# Fitting a nanobody to a Vibrio photolyase

The starting design is a 117-residue nanobody modeled against deoxyribodipyrimidine photo-lyase from Vibrio, a DNA repair enzyme. The target sequence may cover just one domain of it.

Target: MKLVWLRRDLRAVDNAALNEALISGEPVCALFVATPQQWQQHDLAPIQADLIYRRLFALQEELSALNVPLLYREVATFADSVDAVQQVAVASGAKQVLANRDYELNEQKRDALAAERLQQHGIDWHSFDDKCVMAPGSV

Starting nanobody: EVQLVESGGGLVQTGGSLRLSCTASGSLSENFLMGWYRQVPGTQYELVAGIAGNSHTLYEDSVKGRFTISRDNAKNTLYLQMNSLKPEDTGMYYCAGIDYDGLTRSWGQGTQVTVSS

Here is the predicted structure of the unmutated complex.
């Protein structure tokens, strides 16, 4: 069992972490963790939240075609999202959690905490450079 | 496993109203991202409206302002209030959610909505 933790990479195509998870033919689940209170605290516009939810409904259909269930959780903060990922990974019997790297400092700290906590439960953390660079100067 | 049962469909005239209900066998907690879908025979399912655990709602453009999605967690029920119905709204309506418990897509039998001119 492999768990793919989706953050900003809400797509089934050209997704490095998802592609890696699917190679072995083992069961794969995807997880998205929404943090609506933190979105409000960081001035995320309501239209941006709307786009995330629309993407999730569409992504569920795309992942269903790959036999990948899309799991959803809502928590308050980044720290709570690490707890949610750990709880889902343990409960699902995942041996690995895979994610595409985020390059922002707060997200890197979140992911380091996630890796540490998952290792305490014997769950491997794997991260990937996602090659979705479509605009000049975008990284 | 959460099982979903749709009801409240029927035959109505253009401009009429219907209220669809979707009752779950399990809890509709904040961990559910729920939606109403419709299918015209021979087409793919179309998301009509969605609701997140934090009550954020979204609507397909053609129904915005006419349809209202809501949830009553105490009754384990998702609603779709449909006002100002048009013949284009005719179809089989289903509710579905994203869920923690493995295979998350659970289509019910649906409920038929038919809008006559």
């Amino acid at each position: 069992m492999k768990l793919v933790w989706l953050r900003r990479d809400l797509r089934a195509v050209d997704n490095a972490a998802l592609n890696e998870a699917l190679i072995s033919g083992e069961p794969v689940c995807a997880l998205f963790v929404a943090t609506p209170q933190q979105w409000q605290q960081h001035d995320l516009a309501p239209i941006q939240a709307d786009l995330i939810y629309r993407r999730l409904f569409a992504l569920q259909e795309e992942l269903s075609a790959l036999n990948v269930p899309l799991l959803y959780r809502e928590v308050a903060t980044f720290a709570d999202s690490v707890d949610a990922v750990q709880q889902v990974a343990v409960a699902s019997g995942a041996k690995q959690v895979l994610a595409n790297r985020d390059y922002e400092l707060n997200e890197q700290k979140r992911d380091a905490l996630a890796a540490e906590r998952l290792q305490q439960h014997g769950i491997d953390w794997h991260s990937f450079d996602d090659k979705c660079v479509m605009a000049p100067g975008s990284v | 496993e959460v099982q979903l049962v749709e009801s409240g469909g029927g035959l109505v005239q253009t401009g009429g109203s219907l209220r669809l209900s979707c009752t779950a066998s399990g809890s509709l907690s904040e961990n559910f991202l729920m939606g109403w879908y419709r299918q015209v025979p021979g087409t793919q399912y179309e998301l009509v409206a969605g609701i997140a655990g934090n009550s954020h709602t979204l609507y397909e453009d053609s129904v915005k302002g006419r349809f209202t999605i809501s949830r009553d967690n105490a009754k384990n029920t998702l609603y779709l209030q449909m006002n100002s119905l048009k013949p284009e709204d005719t179809g089989m309506y289903y509710c579905a959610g994203i869920d923690y418990d493995g295979l998350t897509r659970s289509w019910g039998q649906g409920t038929q909505v038919t809008v006559s001119s």

Residues are numbered sequentially along each chain, with no antibody numbering scheme. Every structure here is computed, and every verdict on binding is a prediction from the modeled interface, not a measurement.

The nanobody lies across a helix and a neighboring strand. Its CDR2 residues A52, H56 and L58 gather around the target's Y53 on the helix, while the backbone at G53 and N54 hydrogen-bonds to the target's E74 on the strand. L33 in CDR1 meets the target's Y53, L56, F57 and Y72, and framework L47 also leans on F57. From CDR3, I98 rests along the strand and R105 forms a salt bridge with the target's E61.

Each mutant is compared with the best design so far, called the parent.

## T104G

With T104G in CDR3, predicted binding is essentially unchanged. The threonine only grazes the target's P69, and the glycine does the same. Removing this side chain seems to cost little, and the starting design remains the parent.

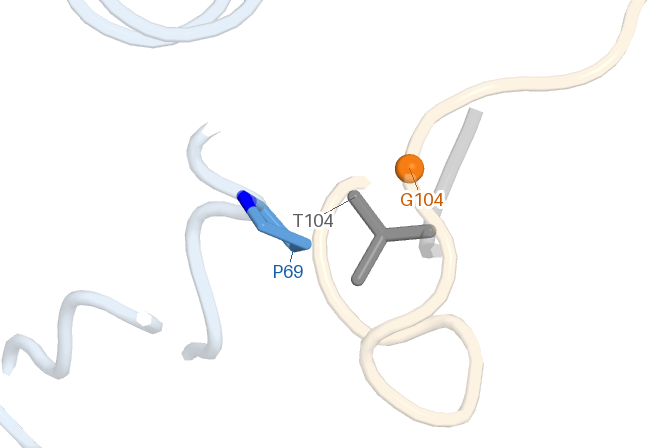
T104G near the target's P69, with the old binder laid onto the new pose; in close-ups the old side chain is gray, the new one orange and target residues blue. Only one of the repeated predictions is pictured each time, with dashes for its possible hydrogen bonds; the description keeps to bonds found in a majority of the models.

## A52L

A52L in CDR2 is predicted to destabilize the complex severely. Alanine sits against the target's Y53, and leucine extends to F57 and Y72 as well. Although the binder's Y37 gains a hydrogen bond to the target's E61, its L33 loses the target's Y53 and L56, and its G53 backbone lets go of E74.

Leucine is chemically suited to aromatic neighbors, so the likely problem is bulk in space that L33 already uses. The change is dropped.

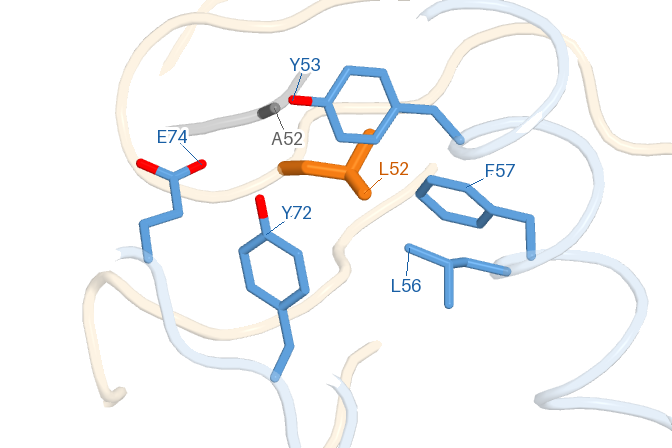
A52L with the target's Y53, L56, F57, Y72 and E74.

## G102A

G102A in CDR3 is computed to be favorable. Glycine brushes the target's P69 and L71, whereas alanine has no lasting contact. The pose shifts, however: the binder's Y100 settles on the target's L71, its Y37 hydrogen-bonds to E61, and its D61 forms a salt bridge with R54.

Alanine restricts a backbone more than glycine does, which may help position the loop. The same L33 and G53 contacts disappear as with A52L, so those losses alone cannot explain that result. G102A becomes the parent.

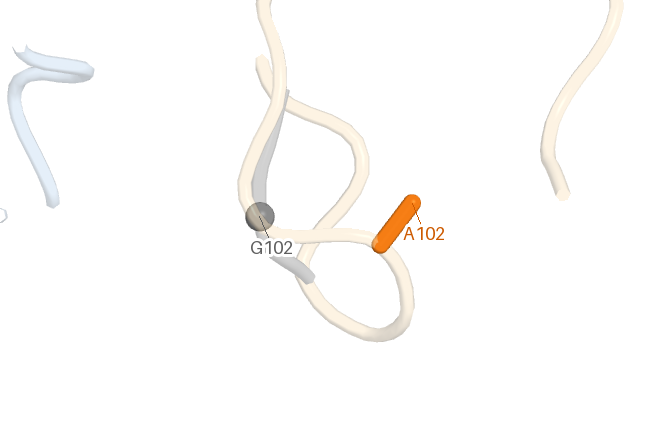
G102A, with no target residue close enough to be drawn.

## L58F

The CDR2 mutant L58F scores about level with the parent in predicted binding. Leucine covers the target's Y53, R54 and F57, and phenylalanine adds D50. As the pose shifts, the binder's L33 and Y37 gain packing on the helix, but the polar links from its Y37, D61 and Y100 break. The gains and losses may cancel, and leucine stays.

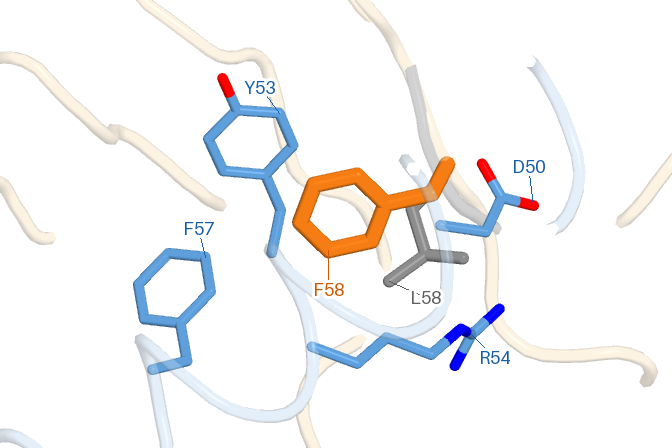
L58F with the target's D50, Y53, R54 and F57, the old binder laid onto the new pose.

## H56Y

Predicted binding holds steady with H56Y in CDR2. In this parent, histidine lies against the target's Y53. Tyrosine keeps that contact and also packs against and hydrogen-bonds to the target's D50. Either polar ring appears acceptable here, and the added bond brings no clear benefit. The parent is kept.

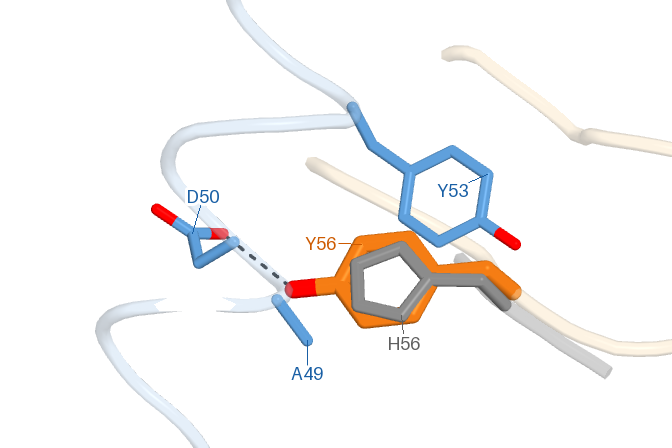
H56Y with the target's A49, D50 and Y53.

## L58V/L103F

Together, L58V in CDR2 and L103F in CDR3 are predicted to stabilize the complex. Valine covers the target's Y53, R54 and F57 just as leucine does, with a smaller side chain. At binder position 103, leucine touches the target's C29, L71 and S92, while phenylalanine touches L71, A91 and S92, a largely nonpolar patch that plausibly suits a broad ring.

Elsewhere, the binder's L33 regains the target's Y53 and its G53 backbone reconnects with E74, though its D61 salt bridge is lost. Neither change is tested alone, so the credit belongs to the pair. Both are carried forward in the new parent.

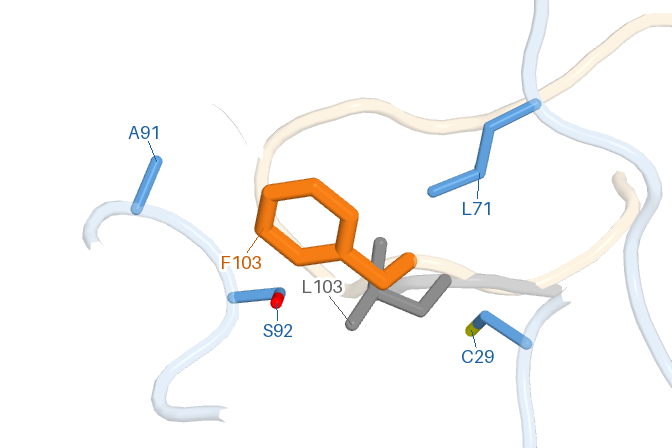
L103F with the target's C29, L71, A91 and S92.

## F103R

F103R reduces predicted binding. Phenylalanine lies on the target's L71, A91 and S92, but arginine leaves that patch and only skims P69. The binder's Y100 also loses its packing on L71 and its hydrogen bond to the Y72 backbone.

The patch offers no acidic partner for a positive charge, and a hydrophobic residue here may help seat the rest of CDR3. Phenylalanine is retained.

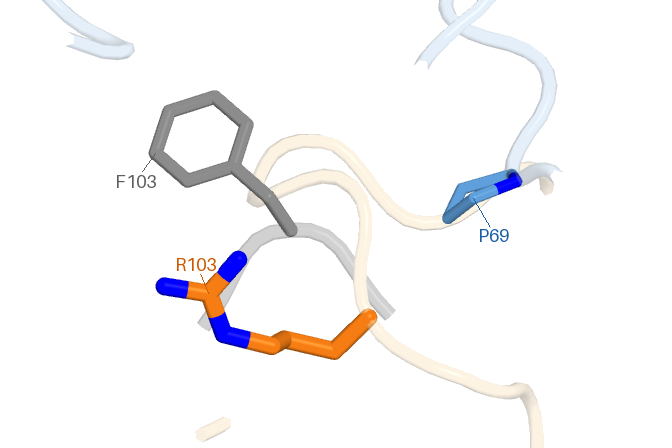
F103R and the target's P69, with the old binder laid onto the new pose.

## L33K

L33K in CDR1 is computed to be highly unfavorable. The parent's leucine nestles among the target's Y53, F57 and Y72. With lysine, the model cannot place the nanobody reliably, so there are no new contacts to interpret. Burying a charge in this aromatic cluster would probably be costly, and the change is discarded.

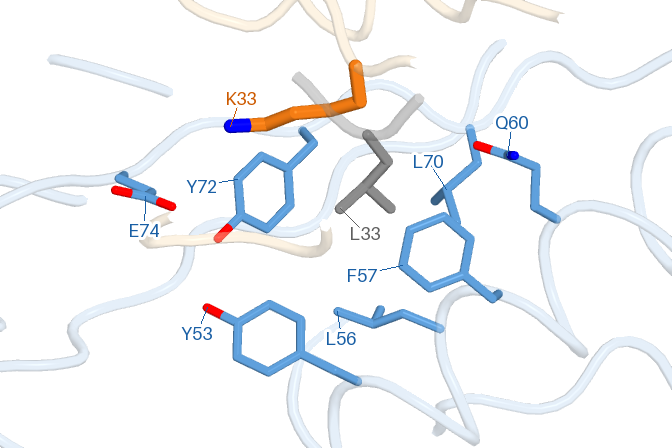
L33K laid onto the parent's pose, with the target's Y53, L56, F57, Q60, L70, Y72 and E74.

## F32E/G50S

The double mutant F32E/G50S scores below the parent in predicted binding. In CDR1, the faint contact of F32 with the target's Y72 vanishes with glutamate. In CDR2, serine presses on the target's F57, which glycine only brushes. Some packing is gained nearby, but the binder's N31 leaves the target's R73, and its Y37 loses hydrogen bonds to Q60 and E61.

Serine could be crowding F57, or the new charge could disturb CDR1. The two effects cannot be separated, and neither change is kept.

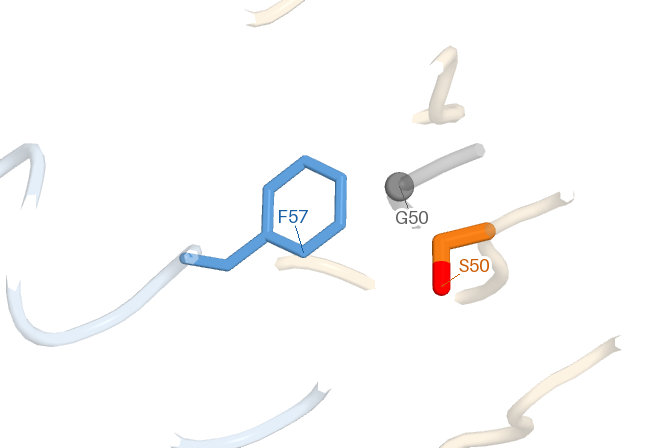
G50S beside the target's F57.

## T104R

T104R makes no appreciable difference to predicted binding. Like threonine, arginine makes only glancing contact with the target's P69, while the binder's N54 slips off the target's P36. With both glycine and arginine tolerated, position 104 looks peripheral. The parent stands.

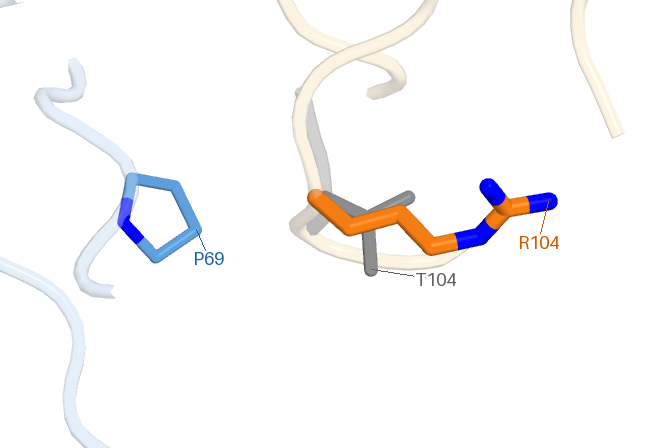
T104R near the target's P69.

## F32I

For F32I, predicted binding stays about where it was. Isoleucine grazes the target's Y72 as phenylalanine does, and the binder's L33 loses contact with the target's Y53. An aromatic ring seems unnecessary at position 32, but replacing it offers no gain, so the parent is unchanged.

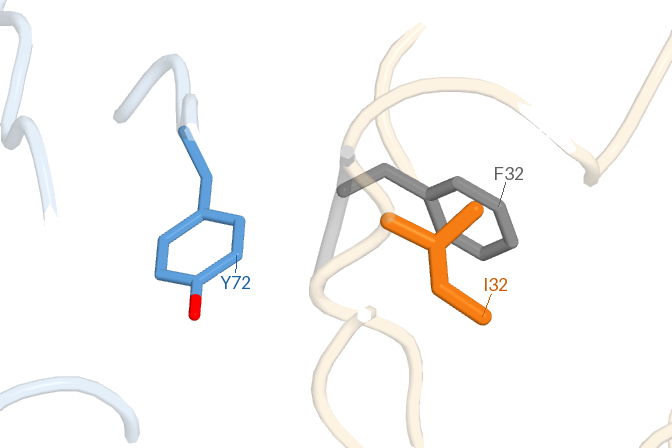
F32I near the target's Y72.

## L33F/R105M

Combining L33F in CDR1 with R105M in CDR3 is predicted to destabilize the complex sharply. In the parent, L33 fits against the target's Y53, F57 and Y72, and R105 lies on Q60 and pairs with E61. The mutant yields no trustworthy pose.

Phenylalanine may be too large for the aromatic cluster, and uncharged methionine cannot form the salt bridge. Either or both could be responsible, and both are dropped.

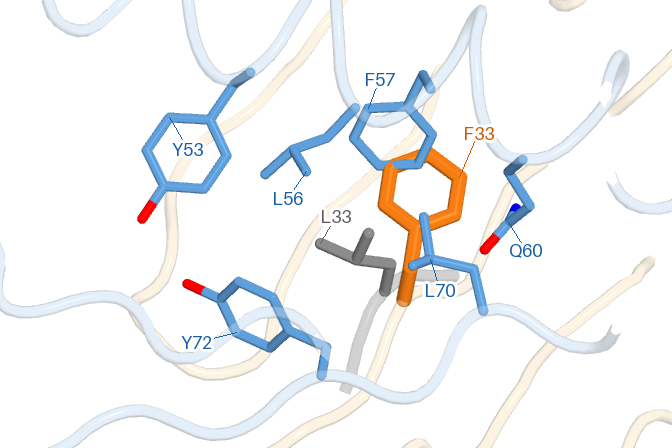
L33F laid onto the parent's pose, with the target's Y53, L56, F57, Q60, L70 and Y72.

## Y59T

Y59T in CDR2 is computed to be roughly neutral. Tyrosine has no persistent target contact in this parent, and threonine just reaches the target's R54. Other contacts reshuffle: the binder's L33 trades Y53 for L56 and L70, its H56 replaces N54 against P36, and its G53 loses the bond to E74. This side chain probably contributes little directly, and tyrosine stays.

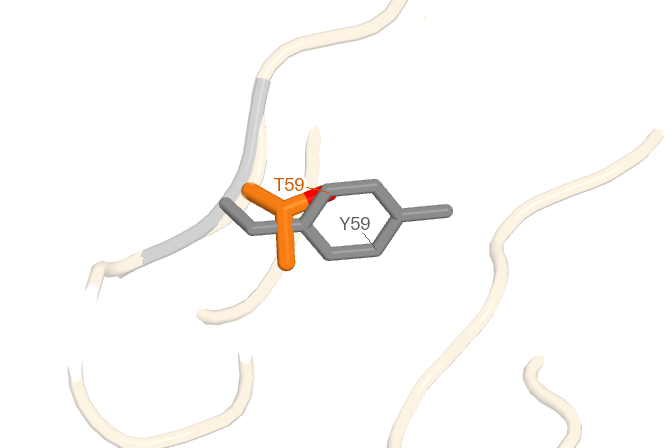
Y59T, with no target residue near enough to be drawn.

## V58F/D101V

Predicted binding is reduced by V58F/D101V. Phenylalanine again adds the target's D50 to the Y53, R54 and F57 that valine covers. In CDR3, neither aspartate nor valine at position 101 holds a target contact. The binder's Y37 gains packing on F57 but loses its hydrogen bonds to Q60 and E61, and its N31 leaves R73.

Phenylalanine at 58 is about neutral against leucine in an earlier parent, so it cannot simply be blamed here. D101V might also act through loop shape. Neither is kept.

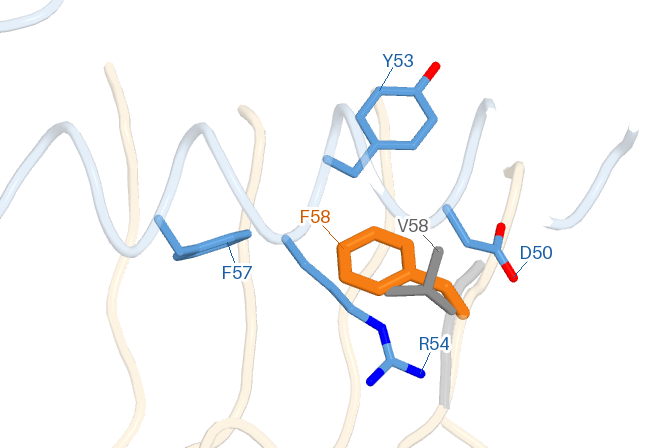
V58F with the target's D50, Y53, R54 and F57, the old binder laid onto the new pose.

## F32W

F32W leaves predicted binding much the same. Tryptophan rests on the target's Y72 and R73, where phenylalanine only brushes Y72. Meanwhile, the binder's N31 loses R73 and its L33 loses Y53. The larger ring appears to redistribute contact without a net gain, and the parent is retained.

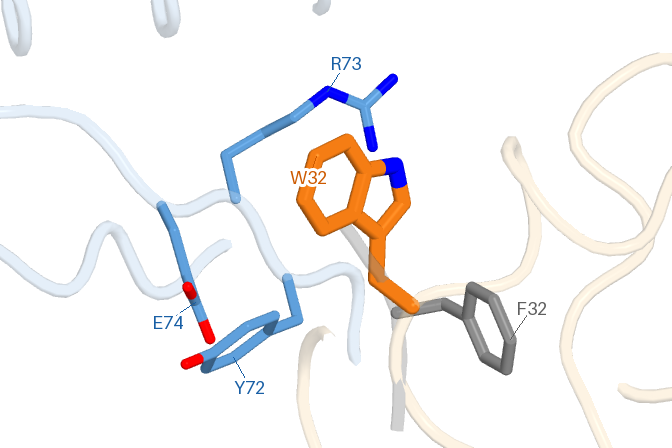
F32W with the target's Y72, R73 and E74.

## The best design: L58V/G102A/L103F

The best design carries G102A and the L58V/L103F pair. Its predicted binding is far better than that of the starting nanobody, and its interface is modeled with confidence.

Final nanobody: EVQLVESGGGLVQTGGSLRLSCTASGSLSENFLMGWYRQVPGTQYELVAGIAGNSHTVYEDSVKGRFTISRDNAKNTLYLQMNSLKPEDTGMYYCAGIDYDAFTRSWGQGTQVTVSS

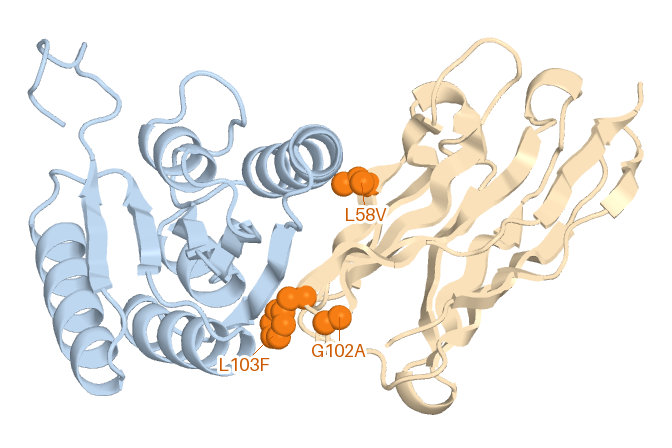
The whole final complex, with the target pale blue, the binder pale orange and the side chains that differ from the start as orange spheres.

## What this target wants from a binder

The predictions favor compact, nonpolar side chains against the target's Y53, F57 and Y72: leucine at binder position 33, alanine at 52 and valine at 58, with L47 alongside. Position 58 appears to have some room for larger residues, while leucine at 52 and lysine at 33 are strongly disfavored.

In CDR3, they favor alanine over glycine at 102 and a hydrophobic residue such as phenylalanine at 103, facing the target's L71, A91 and S92. Arginine there is best avoided. The binder's I98 and Y100 complete the packing along the strand.

Polar contacts surround this core in the final model. The binder's Y37 and R105 engage the target's Q60 and E61, its N31, G53 and N54 hold E74, and its H56 bonds to D50. Most are not tested by single changes, so preserving them is a reasonable precaution. The Y37 hydrogen bonds are lost in both F32E/G50S and V58F/D101V, pairs that the predictions disfavor, as they do L33F/R105M.

Binder positions 32, 56, 59 and 104 tolerate the single changes tried without a predicted gain. Overall, the predictions favor side chains that fit without displacing their neighbors over those that merely touch more of the target.